# Side-chain swaps in a nanobody against a CPCC protein

The target was a cysteine-rich CPCC domain-containing protein from Paenibacillus.

Target sequence: MSNEARYEILLNWWAVGQEDHFFDKLPQSLQNELLSTDEPPDDVLDEKYDPLIFEALRSQYVGVKNEYLASKISQILNTKQEVEGLQEELIVCPCCQYKTLSSRGEYDICPVCFWEDDGTIETSDHSSPNRMTLAQGRLNFAHLGVVSTSVLHFVELDRFDKYSKSFL

Starting nanobody, numbered sequentially rather than by an antibody scheme: QVQLVESGGGLVQPGGSLRLSCAASGFTIRRSFITWVRQAPGKGPEWIAVIVLNIPEDRTDSTKGRFTISRDNAKNTLYLQMTSLKPEDTALYYCAKNSPFGEDGELRYRGPGTQVTVSS

Backbone model:
Amino acid sequence: MSNEARYEILLNWWAVGQEDHFFDKLPQSLQNELLSTDEPPDDVLDEKYDPLIFEALRSQYVGVKNEYLASKISQILNTKQEVEGLQEELIVCPCCQYKTLSSRGEYDICPVCFWEDDGTIETSDHSSPNRMTLAQGRLNFAHLGVVSTSVLHFVELDRFDKYSKSFL
Amino acid sequence: QVQLVESGGGLVQPGGSLRLSCAASGFTIRRSFITWVRQAPGKGPEWIAVIVLNIPEDRTDSTKGRFTISRDNAKNTLYLQMTSLKPEDTALYYCAKNSPFGEDGELRYRGPGTQVTVSS
């Protein structure tokens, strides 16, 4: 798994530059290579690229638990990795109570339950994009793990391990 | 301010390839429905493909297997890789933030579009 995954990450992220917040965290030789070349190298297994892969994965998994991110990065780098620092703070999804939203009312999709957040607050309110009330969405999540079986294929099996849940 | 700006269009011969880009600003695309849509002269909009969370999904059979949607979260940019282009692919291509699952799936945000012309 690691060779193909490493190539894809390096290909997608080779355009990272000084405007990216993590660029200064990379070793100087890697910074120089990123600035001087247009394409990732043929030898994608070279460990000198591991810091870029680490930061790319961290940037990709916004708002996930550190232990989940560490496990995922360790699998891809094929070495034990630890992730430190504060988890990015996300807003509680009104449907499933997982912390998954960057803002309310912008039609962002919750990656846990697939609620499309139109800003609905009251449980009896009908949410047009979800075609149900928030109360029904919560009931569906409790029984199905999503707002509807029709969207189950869009959510990940390990999504409950990824995100923190708020307990009210 | 939410903005979507498309690029990469142009004139190409049949059988050719193009890669369209949709640069997003004012929001993060990884948590949004962003759809590629095309509209040929005198025709209604055609929904081509969407990425939902991490899953790409074709929305029309006419481009299935030839067009591939992808996303670069670091650049906050959506792509449409087009191959085996045909004259009937000639259209204005734009990206739109909307929900294909809701009845109010009207475009909430769209870019100005980029013209693709397939002609010998």

Structures and outcomes alike were computed, not measured, with each effect drawn from a comparison of predicted interfaces.

## Across the CDR loops

Trial 1 made Asn54Leu in CDR2 and Asp104Gly in CDR3. The starting design served as the reference, meaning the best design so far, but its placement on the target was too uncertain to assign contacts. Of the two, the reference was the better predicted binder. The variant could not be placed reliably either, leaving the result unexplained.

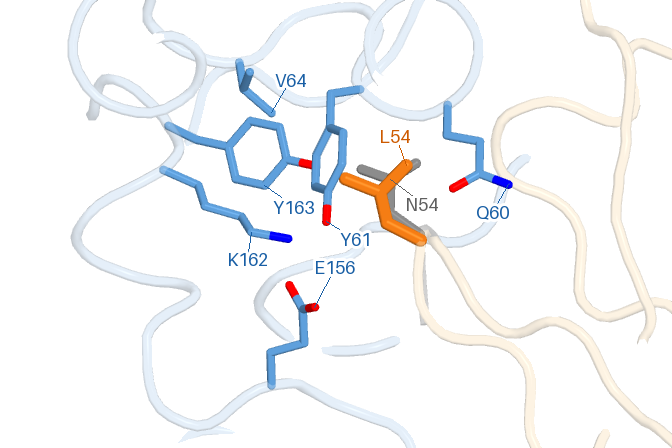
Asn54Leu near target Gln60, Glu156 and Tyr163, with the old binder laid onto the new pose, the old side chain gray, the new one orange and target residues blue. Throughout, dashed lines are the polar contacts of just the one model drawn; some don't hold up in repeat predictions, and the text doesn't count them.

Trial 2 paired Val52Pro in CDR2 with Phe101Arg in CDR3, again with the old contacts unknown. After these swaps, the binder was expected to hold the target more loosely than the reference did. No dependable pose emerged to show why.

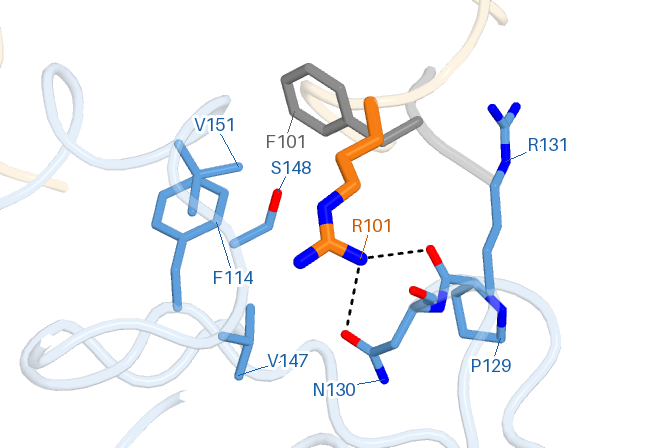
Phe101Arg with target Pro129, Asn130, Arg131 and Val151.

Trial 3 changed two CDR1 residues whose partners were also unknown, through Arg31Val and Phe33Glu. Set against the reference, the variant's modelled binding was judged worse. The loop had become more negative, but its position on the target remained unresolved.

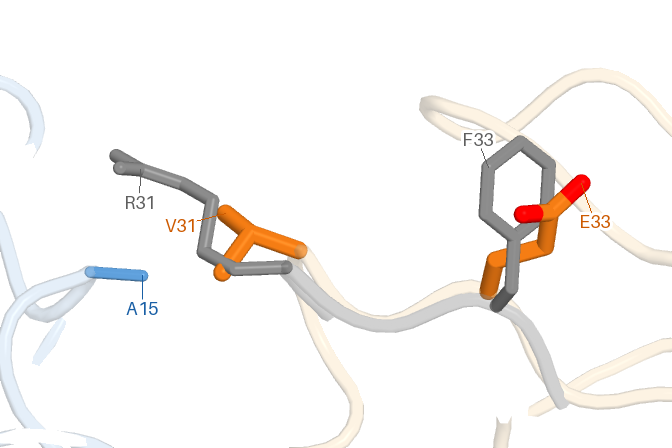
Arg31Val and Phe33Glu with target Ala15, the old binder laid onto the new pose.

Trial 4 made the single swap Phe101Leu, replacing a ring with no established contacts. Predicted binding improved, and this variant became the reference. The binder now had a credible pose, with its Leu101 resting against target Asn130. A smaller, more flexible nonpolar side chain may have fitted there more easily than the ring.

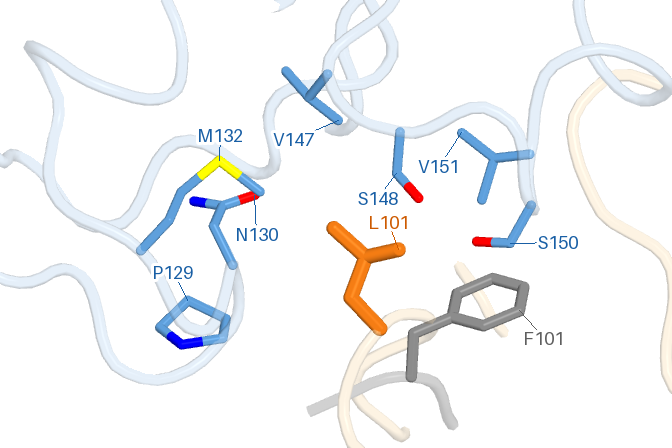
Phe101Leu with target Pro129, Asn130 and Val151.

Trial 5 combined Val52Thr with Glu106Arg in CDR3. Binder Val52 had lain against target Phe114 and Phe154, while Glu106 only grazed target Ser128. According to the prediction, the variant bound worse than the reference. Its pose became uncertain. A hydroxyl may have been unwelcome beside two aromatic rings, though the charge reversal could also have contributed.

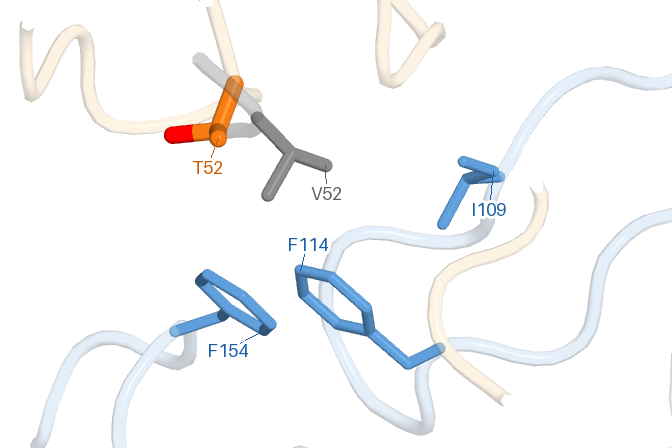
Val52Thr with target Ile109, Phe114 and Phe154.

## Position 31 and the CDR3 loop

Trial 6 introduced Arg31Lys and Ser99Gln. Binder Arg31 had hydrogen-bonded to target Tyr163 and the Thr100 backbone, leaned on Asp108 and Pro111, and paired backbone to backbone with Ile109. Binder Ser99 had touched target Pro129. Between variant and reference, the reference was by far the better predicted binder. No new contacts could be trusted. Lysine keeps the charge but lacks arginine's broad hydrogen-bonding group, and glutamine needs more room than serine, so either swap could have been responsible.

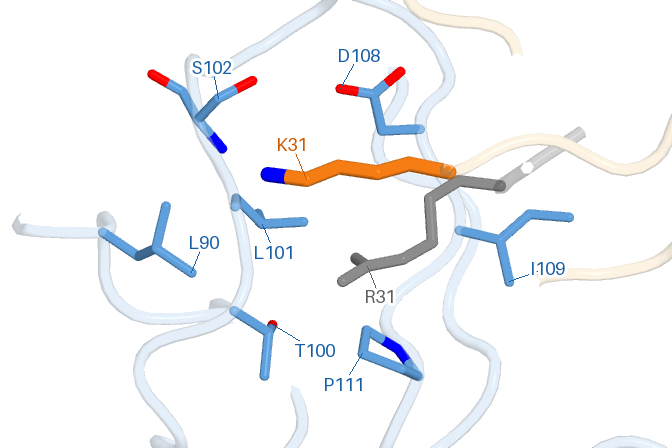
Arg31Lys with target Thr100, Asp108, Ile109 and Pro111.

Trial 7 made Asp104Glu, at a residue with no lasting target contact. Afterwards, the binder was predicted to hold on about as tightly as the reference, which was retained. Glutamate found no stable partner either, so the extra length probably mattered little.

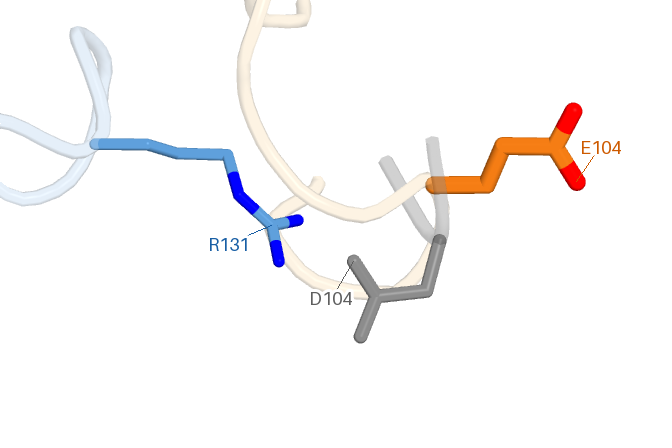
Asp104Glu with target Arg131.

Trial 8 brought in Arg31Ser and Ser99Asn, replacing the arginine that reached target Thr100 and Tyr163 and the serine beside target Pro129. Compared with the reference, computed binding was far worse. The variant had no reliable placement. Serine was probably too short to stand in for arginine, although its effect could not be separated from the asparagine's.

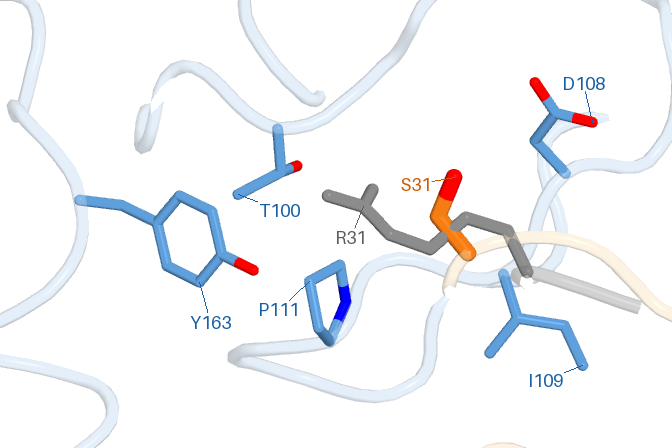
Arg31Ser with target Thr100, Asp108, Pro111 and Tyr163.

## CDR2 around positions 55 and 56

Trial 9 joined Ile55Val to Leu107Ile in CDR3. Binder Ile55 had touched target Phe154, whereas Leu107 had no consistent partner. Binding probably improved, going by the prediction, and both swaps passed into the new reference. Binder Val55 still met target Phe154 and Ile107 remained unengaged, so the contacts neither explained the gain nor singled out a swap.

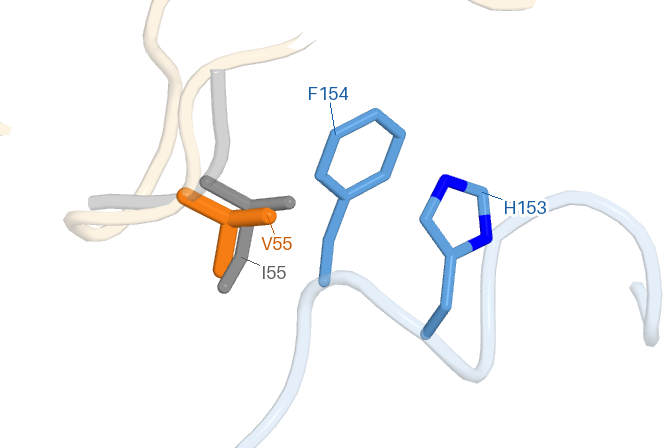
Ile55Val with target His153 and Phe154.

Trial 10 made Pro56Thr, where the proline had no persistent contact with the target. The variant was predicted to bind better than the reference and replaced it. Threonine also lacked a steady partner, but other contacts changed. Binder Phe33 met target Phe154, binder Asn54 hydrogen-bonded to target Glu156, and binder Lys97 did so to the target Tyr107 backbone, while binder Leu53 left target Ile109. Removing proline's backbone constraint may have let the loops settle differently.

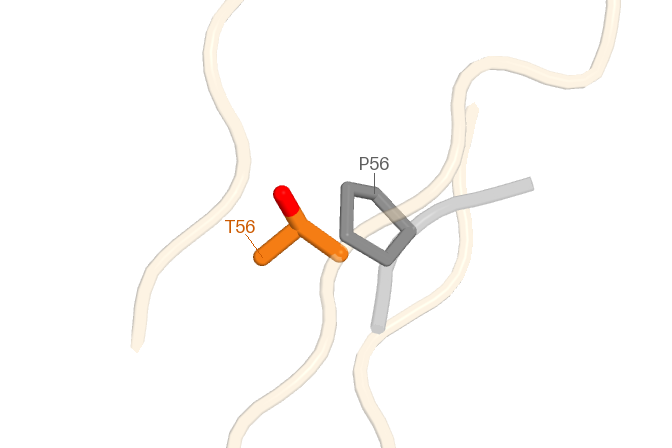
Pro56Thr, with no target residue close enough to be drawn.

## CDR1 and its neighbours

Trial 11 applied Arg31Ser and Ser99Asn to this newer reference. Here binder Arg31 had engaged target Thr100, Asp108, Ile109 and Pro111, and binder Ser99 had hydrogen-bonded to target Glu116 while touching Pro129. Of the two designs, the prediction favored the reference by a wide margin.

In a shifted pose, binder Ser31 kept the backbone bond to target Ile109 and hydrogen-bonded to Asp108, but lost Thr100 and Pro111. Binder Asn99 merely brushed the serine's former partners. Although binder Phe33 gained target Phe114, binder Pro100 and Leu101 lost target Ile109 and Asn130, respectively. Together, the swaps seemed to loosen both CDR1 and CDR3.

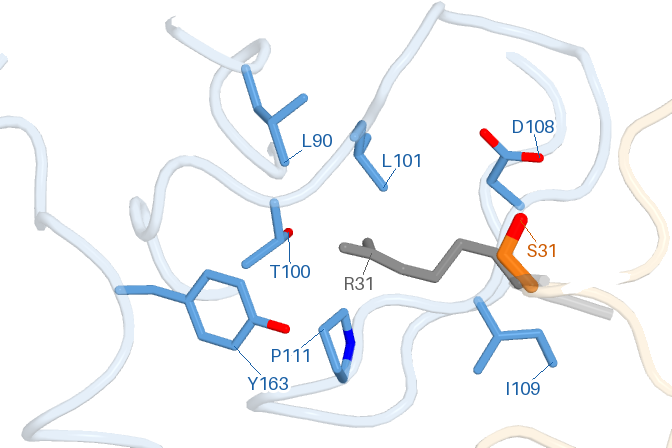
Arg31Ser with target Thr100, Asp108, Ile109 and Pro111.

Trial 12 made Phe33Ile alone, removing a ring that had rested on target Phe154. With this swap, the modelled hold on the target was far looser than the reference's. Binder Ile33 touched target Ile109 instead. Binder Leu53 also reached Ile109, and binder Pro100 met target Glu116, which lost its hydrogen bond from binder Ser99. Nonpolar character alone was apparently insufficient, and the ring's reach and flat face probably mattered.

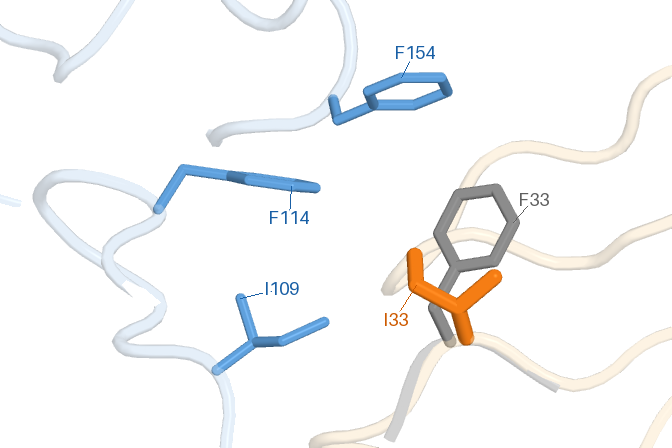
Phe33Ile with target Ile109, Phe114 and Phe154.

Trial 13 coupled Arg31Lys with Leu101Asp. Binder Arg31 had its contacts from target Thr100 to Pro111, while binder Leu101 lay against target Asn130 and Val151 and hydrogen-bonded through its backbone to Arg131. Weighed against the reference, predicted binding was far worse.

Binder Lys31 kept target Asp108 and Ile109 and bonded to Ser102, but lost Thr100 and Pro111. Binder Asp101 had no stable contact, Pro100 lost its packing, and Phe33 moved from target Phe154 to Ile109 and Phe114. A carboxylate plausibly suited leucine's site poorly, but neither swap was tested alone.

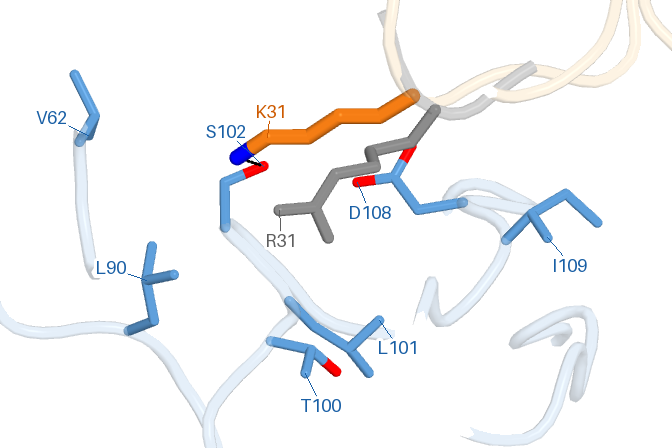
Arg31Lys with target Thr100, Ser102, Asp108 and Ile109.

## The CDR2 and CDR3 contact surfaces

Trial 14 made Leu53Arg and Lys97Arg. Binder Leu53 had nestled against target Pro111 and Phe114, and binder Lys97 had lain along target Tyr107, bonding to its backbone. Binding probably deteriorated, as computed against the reference. Binder Arg53 kept target Pro111 and hydrogen-bonded to the Ile109 backbone but lost Phe114, while binder Arg97 bonded to the backbones of target Glu106 and Tyr107. Binder Arg31 and Ser99 slipped off target Pro111 and Pro129, respectively. The added hydrogen bonds apparently did not repay the lost packing.

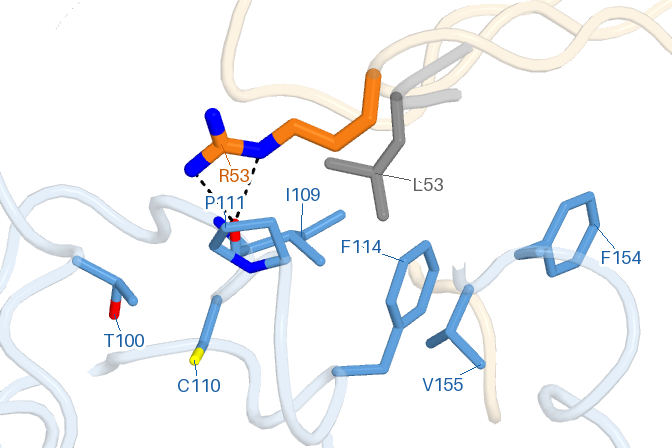
Leu53Arg with target Ile109, Pro111 and Phe114.

Trial 15 made Leu101Tyr, at the residue touching target Asn130, Arg131 and Val151. By the prediction, this variant bound worse than the reference. Tyrosine lay against target Asn130 and Arg131 but lost Val151 and the backbone hydrogen bond. Binder Ser99 also parted from target Glu116 and Pro129, and binder Pro100 from target Ile109. Like the original phenylalanine, this ring may have been too bulky for CDR3 to seat well.

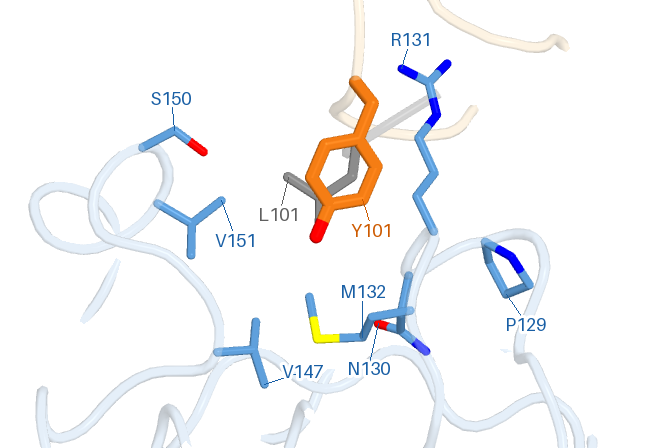
Leu101Tyr with target Asn130, Arg131 and Val151.

## What the target wants from a binder

The best design overall came from trial 10 and carried Ile55Val, Pro56Thr, Phe101Leu and Leu107Ile. Its predicted binding was far better than the start's, with moderate confidence in the modelled interface.

Final sequence: QVQLVESGGGLVQPGGSLRLSCAASGFTIRRSFITWVRQAPGKGPEWIAVIVLNVTEDRTDSTKGRFTISRDNAKNTLYLQMTSLKPEDTALYYCAKNSPLGEDGEIRYRGPGTQVTVSS

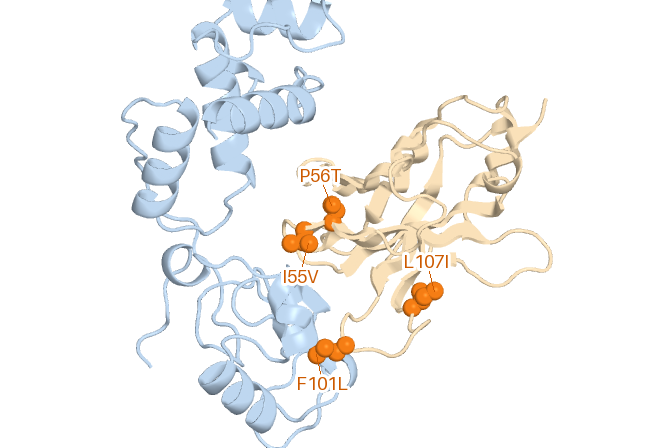
The whole final complex, with the target pale blue, the binder pale orange and side chains that differ from the start as orange spheres.

The predictions favored nonpolar cover for target Ile109, Pro111, Phe114 and Phe154, supplied by binder Phe33, Val52, Leu53, Val55 and Pro100. Shape mattered too: binder position 33 preferred a ring to isoleucine, whereas position 101, beside target Asn130 and Val151, preferred leucine to either ring tried. Away from direct contact, threonine was favored over proline at binder position 56.

Polar contacts completed the favored interface. Binder Arg30, Arg31 and Lys97 reached the target backbone at Gln60, Thr100 and Tyr107, respectively. Binder Asn54, Glu57 and Ser99 hydrogen-bonded to target Glu156, His153 and Glu116, and binder Glu106 and Arg108 formed salt bridges with target Arg131 and Glu116. None of these binder residues was varied alone.

The predictions argued against replacing binder Arg31, enlarging Ser99, or putting polar or charged side chains at binder positions 52, 53 and 101, although most of that evidence came from paired swaps. In general, they favored preserving snug packing over trading it for extra hydrogen bonds.